Edits to a nanobody directed at a Marseilleviridae sulfotransferase domain-containing protein

The target is a sulfotransferase domain-containing protein from unclassified Marseilleviridae, possibly a single domain of it: MNSLNIYYCEMVAYIKGTNVFYVNFKCGYTTFENMRQADIIHHYNGYTRGKTIYLITRNPYKRLESFYREKMLKNLTSAFDQFCQQKLLKFFPRERLVNKQVSFKEFIQAVAQGYSDEHIALQSNITPSKPNHLLQLERGLSVLTPILGVNPDSFIGNTTADVQVPLEWTEDMRMSINLLYAADFINLQYAML

The starting binder is a nanobody, numbered sequentially along its chain: QVQLVESGGGLVQAGDSLTLSCAASGRTSSLRVMGWFRQHPGKEREFVASIYLREGSTYYADSVKGRFTISRDDVKNMVYLQMNSLKPEDTAVYYCAAGHPSSGIDSKHGPPYWGQGTQVTVSS

All structures and binding outcomes here are computed predictions, and none has been measured experimentally.

Design 1. The binder's Tyr52 (CDR2) is edited to Pro and Ala97 (CDR3) to Phe, and computed binding falls sharply. Tyr52 originally packs against target Leu122 and Ala183 and hydrogen-bonds to the backbone of Leu180, Ala182 and Ala183, while Ala97 rests on target Leu179. Proline cannot make those bonds and phenylalanine may crowd Leu179, but the variant has no reliable predicted pose, so either could be responsible.

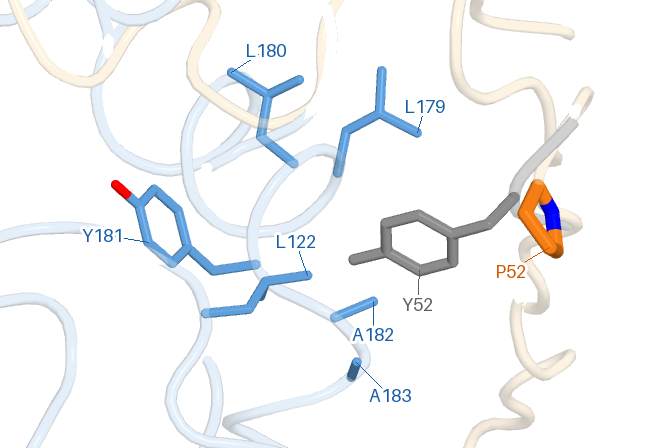
Tyr52 to Pro, overlaid on the earlier pose near target Leu122 and Leu179 to Ala183, with the old side chain gray, the new one orange and target residues blue. Throughout, dashed lines are the polar contacts of just the one model drawn; the text counts only contacts that most of the models share.

Design 2. With Ser30 to Arg and Gly35 to Ser in CDR1, Tyr52 to Phe, and His100 to Asn in CDR3, the binder underperforms badly in silico. No dependable complex emerges. Of the replaced residues only Tyr52 engages the target substantially, which makes its lost hydroxyl a plausible cause.

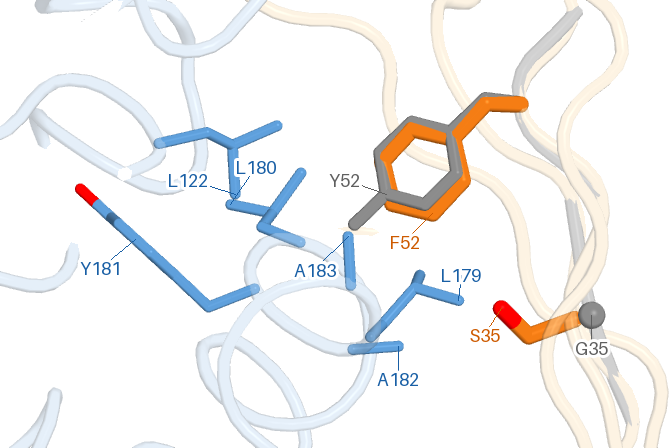
Tyr52 to Phe and Gly35 to Ser, overlaid on the earlier pose, with target Leu122 and Leu179 to Ala183.

Design 3. Editing Tyr59 (CDR2) to Ala and Ser107 (CDR3) to Gly sends computed binding far down. In the starting design, Tyr59 lies against target Ala183 and Ile186, and the backbone of Ser107 hydrogen-bonds to target Gln113. Alanine covers less surface and glycine may loosen the loop, though the uncertain pose confirms neither explanation.

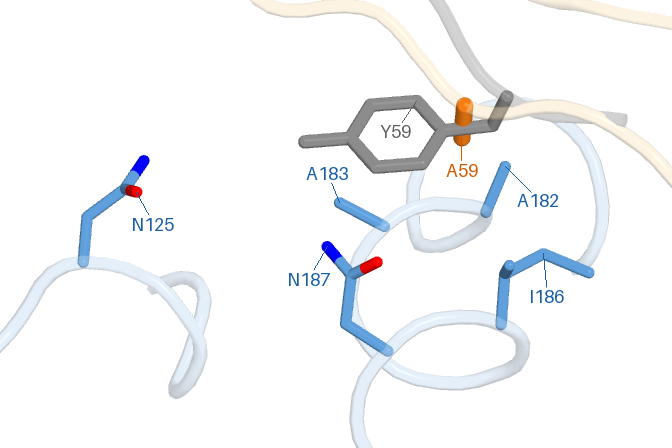
Tyr59 to Ala beside target Ala182, Ala183 and Ile186.

Design 4. Tyr52 to Ile with Tyr59 to Arg underperforms the starting design by a wide margin in silico. The binder cannot be placed with confidence. Isoleucine offers the target backbone no side-chain hydrogen bond, and arginine may be ill suited to the nonpolar target surface at Ala183 and Ile186.

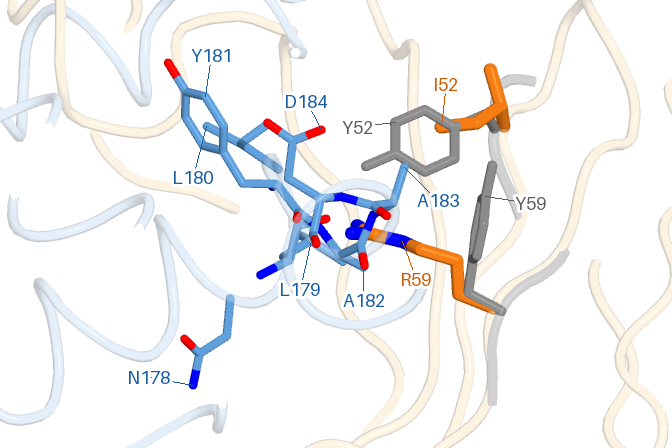
Tyr52 to Ile and Tyr59 to Arg, overlaid on the earlier pose, with target Asn178 to Asp184.

Design 5. Arg32 to Gln and Gly35 to Phe, both in CDR1, lower computed binding steeply. Arg32 has no stable target contact at this stage, and Gly35 only grazes target Leu179. The contacts explain little and the new pose is unreliable, although a ring may not fit where glycine sits.

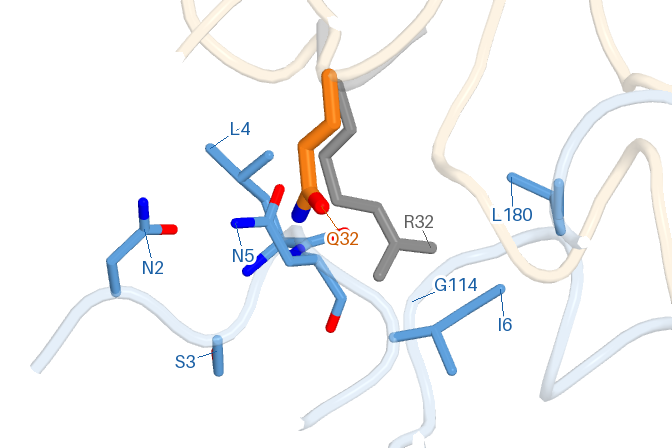
Arg32 to Gln, overlaid on the earlier pose, with target Asn2 to Ile6, Gly114 and Leu180.

Design 6. Tyr52 to Ser is combined with Gly99 to Ala, Pro101 to Phe and His109 to Arg in CDR3, and computed binding drops heavily. No credible pose results. The replaced CDR3 residues touch the target lightly at most; serine retains a hydroxyl at position 52 but is probably too short to reach the target backbone.

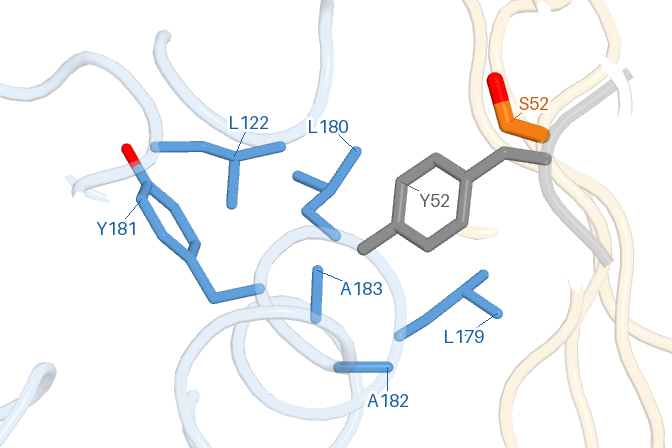
Tyr52 to Ser with target Leu122 and Leu179 to Ala183.

Design 7. A binder carrying Val33 (CDR1) to Phe and Pro101 to Asn greatly underperforms in silico. Val33 normally packs against target Leu179 and Leu180, while Pro101 brushes target Gly114. A larger side chain could overfill the leucine contact, or removing proline could relax CDR3; the prediction settles on no trustworthy complex.

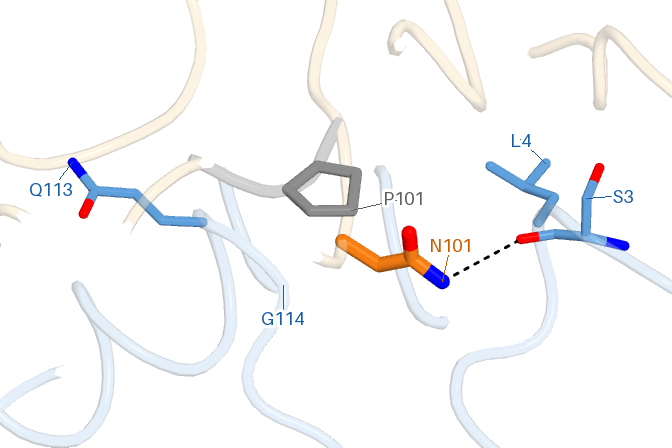
Pro101 to Asn near target Ser3, Leu4, Gln113 and Gly114.

Design 8. With Tyr59 to Phe and Gly99 to Ser, computed binding goes up. Phe59 keeps the packing on target Ala183 and Ile186 and adds Ala182. Where Gly99 merely skims target Leu179, Ser99 hydrogen-bonds to the backbone of target Ala112. Either gain could account for the result, and both edits pass into the new best design so far.

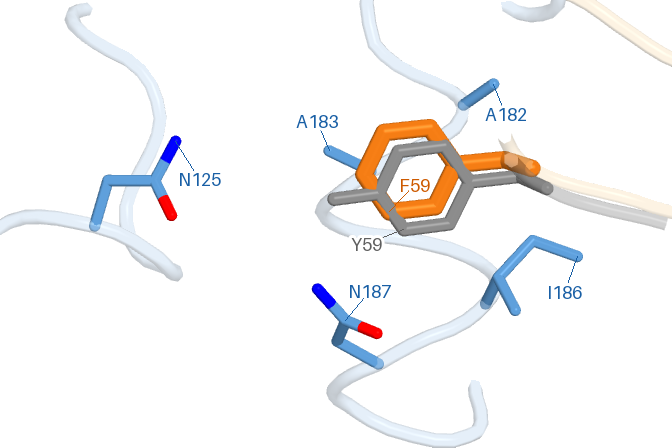
Tyr59 to Phe beside target Ala182, Ala183 and Ile186.

Design 9. Tyr52 to Val, Phe59 to Leu, Ser99 to Gly and Ser107 to Thr together take computed binding far below the best design so far. The pose becomes uncertain. Ser107 now only grazes target Gln109, so likelier causes are the removal of the side chains at 52 and 99 that bond to the target backbone.

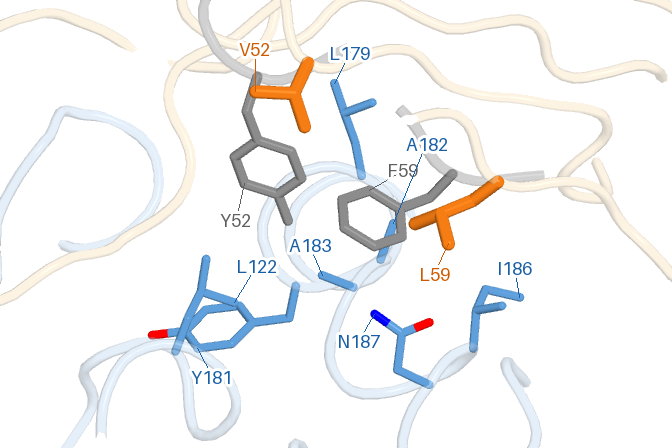
Phe59 to Leu and Tyr52 to Val with target Leu122, Ala182, Ala183 and Ile186.

Design 10. The pairing of Tyr52 to Asn with Ser99 to Ala underperforms in silico. Asn52 holds no lasting target contact, and Ala99 exchanges the hydrogen bond to target Ala112 for packing on Leu180. Polarity alone appears insufficient at position 52, and the new nonpolar contact does not offset the combined losses.

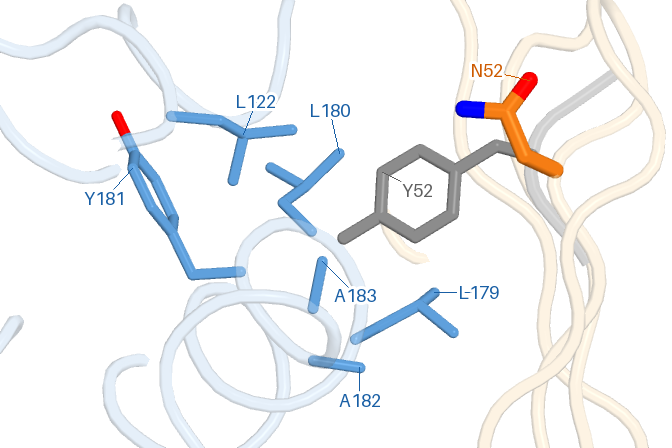
Tyr52 to Asn with target Leu122 and Leu179 to Ala183.

Design 11. When Gly35 is edited to Tyr and Ser50 (CDR2) to Arg, computed binding goes down markedly. Both original residues lightly touch target Leu179, and Ser50 also brushes Ala182. Bulky replacements may hold the binder off this helix, an inference the unreliable pose cannot test.

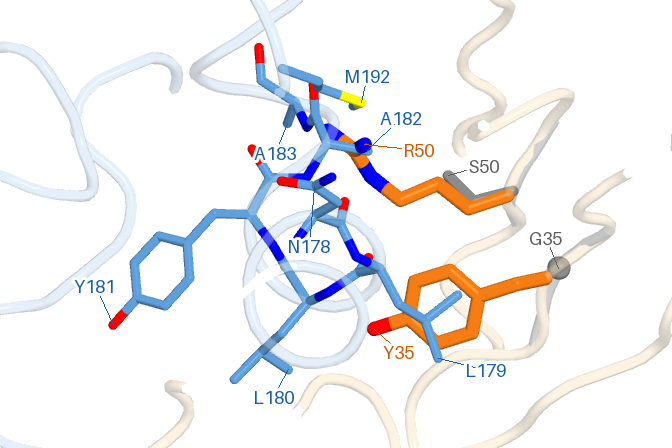
Ser50 to Arg and Gly35 to Tyr, overlaid on the earlier pose, with target Asn178 to Ala183 and Met192.

Design 12. Tyr52 to His, Phe59 to Ile, Pro101 to Phe and Ile105 (CDR3) to Trp yield a binder that severely underperforms in silico. It has no convincing pose. Histidine is aromatic and polar but may lack tyrosine's reach, while tryptophan adds bulk where Ile105 only skirts target Phe91 and Gln113.

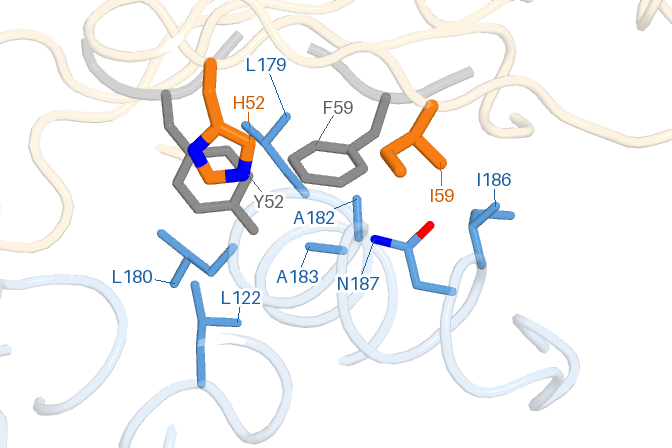
Phe59 to Ile and Tyr52 to His with target Leu122, Leu180, Ala182, Ala183 and Ile186.

Design 13. Computed binding falls a long way with Tyr52 to Phe and Pro101 to Phe. The complex is again poorly defined. Position 52 keeps its ring and loses only the hydroxyl, suggesting that the bonds to the target backbone matter, although replacing Pro101 beside target Gln113 and Gly114 could also distort CDR3.

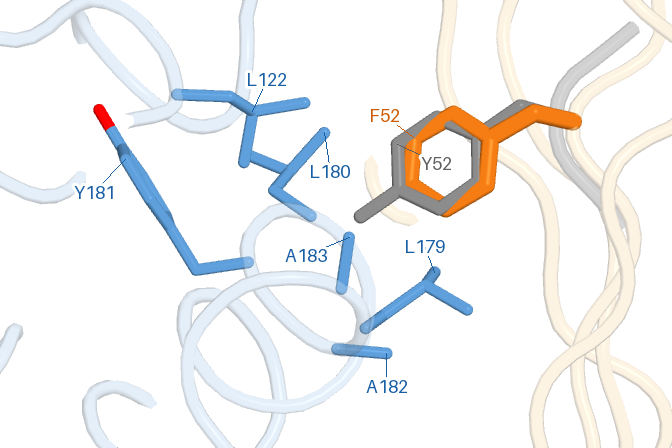
Tyr52 to Phe with target Leu122 and Leu179 to Ala183.

Design 14. The edits Tyr52 to Glu, Phe59 to Tyr, Ser102 (CDR3) to Asn and Ser107 to Pro bring a large decline in computed binding. Tyr59 preserves the packing of Phe59, but Glu52 makes only glancing contact with target Leu122 and Ala183. Asn102 loses the backbone-to-backbone hydrogen bond that Ser102 makes with target Gln113, and Pro107 has no steady contact. Weakened anchoring in both loops probably contributes.

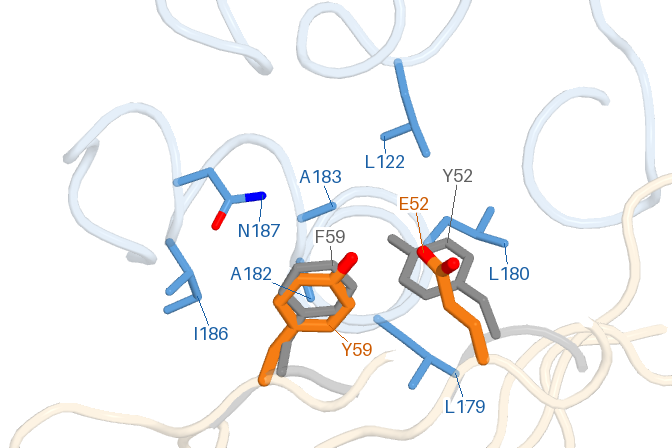
Phe59 to Tyr and Tyr52 to Glu with target Leu122, Leu180, Ala182, Ala183 and Ile186.

Design 15. Phe59 to Tyr with Gly110 (CDR3) to His outperforms the best design so far in silico. Tyr59 packs on target Ala183 and Ile186 but gives up Ala182, and His110 only brushes target Gln109 and Gln113. The benefit may be indirect, since the binder's Pro111 gains packing on target Ala112 and a hydrogen bond from its backbone to Ser176. Both edits are carried forward.

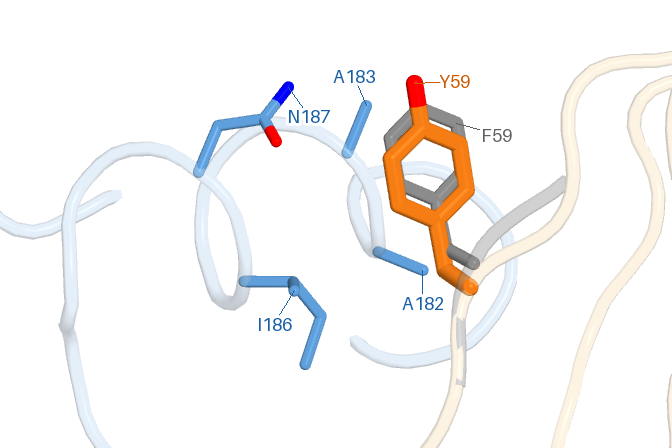
Phe59 to Tyr beside target Ala182, Ala183, Ile186 and Asn187.

Design 16. With Tyr59 to Asn, Asp106 (CDR3) to Glu, His110 to Gly and Pro111 to Asn, computed binding rises. Whereas Asp106 just grazes target Gln113, Glu106 forms a salt bridge with target Arg96, packs on Phe92 and Pro93, and bonds backbone to backbone with Phe91. Its extra length plausibly lets the acid reach the arginine. Asn59 trades target Ile186 for Ala182, Gly110 makes no steady contact, and Asn111 keeps target Ala112 and Ser176 but loses Gln113. Nearby, the binder's Ser102 gains packing on target Gln113, Ile105 packs on Pro93, and the Ser107 backbone bonds to Gln109. No edit can be credited alone, and all are carried forward.

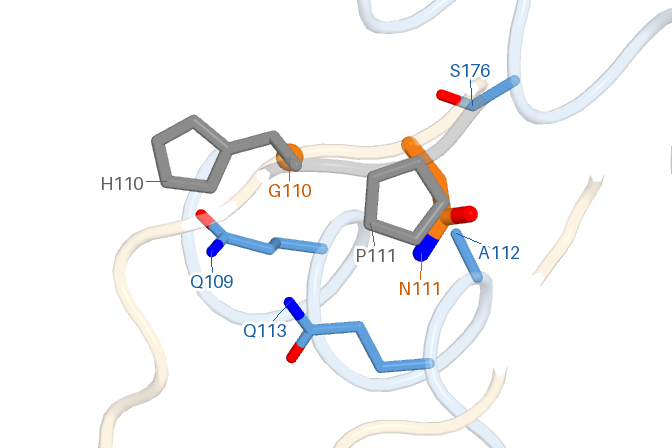
Pro111 to Asn and His110 to Gly with target Gln109, Ala112, Gln113 and Ser176.

Design 17. Ser102 to Arg with Pro112 (CDR3) to Ala underperforms in silico. Arg102 retains the contacts with target Gln113, while the binder's Ala112 gains a backbone hydrogen bond to target Ser176 but loses packing on Met175. Ile105 also loses target Pro93, and Glu106 its bond to Phe91 and packing on Phe92, suggesting that the edits shift the loop.

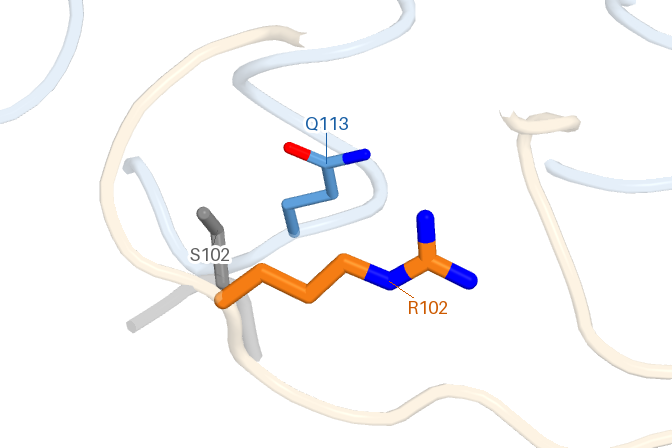
Ser102 to Arg beside target Gln113.

Design 18. Editing Glu55 (CDR2) to Asp, His100 to Tyr, Ile105 to Val and Lys108 (CDR3) to Arg reduces computed binding drastically. No pose is well supported. Among these residues only Ile105 packs firmly, against target Phe91, Phe92 and Pro93. Valine may cover that patch less well, although tyrosine at 100 could also crowd target Ala112 and Gln113.

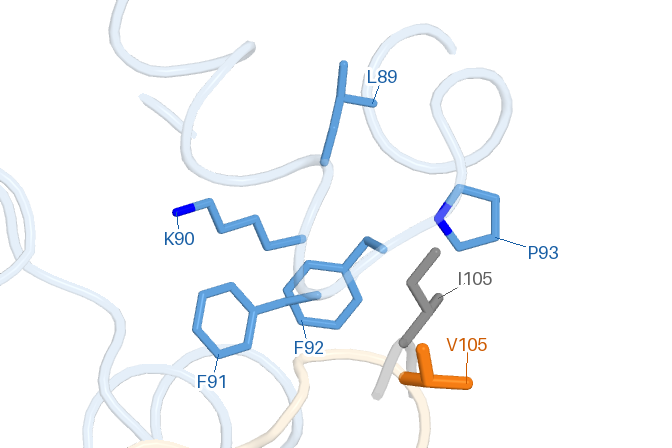
Ile105 to Val with target Leu89 to Pro93.

Design 16 is the best overall, with a confidently predicted interface, and far outperforms the starting design in silico. Its net edits are Tyr59 to Asn, Gly99 to Ser, Asp106 to Glu and Pro111 to Asn: QVQLVESGGGLVQAGDSLTLSCAASGRTSSLRVMGWFRQHPGKEREFVASIYLREGSTNYADSVKGRFTISRDDVKNMVYLQMNSLKPEDTAVYYCAASHPSSGIESKHGNPYWGQGTQVTVSS

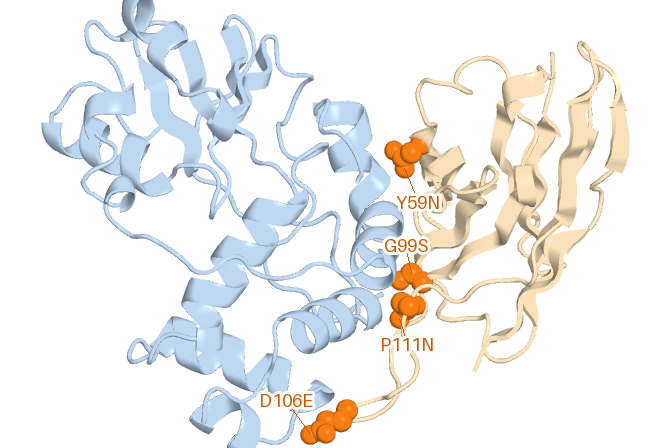
The final complex, with the target pale blue, the binder pale orange and side chains that differ from the start as orange spheres.

The predictions favor a binder that covers the target's helical surface from Met175 to Ala183 with nonpolar side chains: Val33, Pro112 and the framework residues Phe37, Phe47 and Trp114. Framework Glu44 adds a salt bridge to target Arg174, despite lying near Glu171. Tyrosine is favored at binder position 52, apparently because it joins ring packing to hydrogen bonds with the backbone of target Leu180, Ala182 and Ala183. Every design replacing it underperforms in silico, though always alongside other edits. Position 59 accommodates Tyr, Phe or Asn against target Ala183.

Toward target Gln109 to Gln113, the predictions favor hydrogen bonds: from the side chains of binder Ser99 and Arg32 to the target backbone, and through the binder's backbone at Ser102, Ser107 and His109. Target Phe91 to Pro93 appears to suit nonpolar Ile105, with a long acidic side chain at 106 reaching Arg96. On the evidence of combined edits, the predictions disfavor added bulk at binder positions 33, 35, 50 and 97, near target Leu179, and replacement of Pro101 or Pro112, which may hold CDR3 in shape.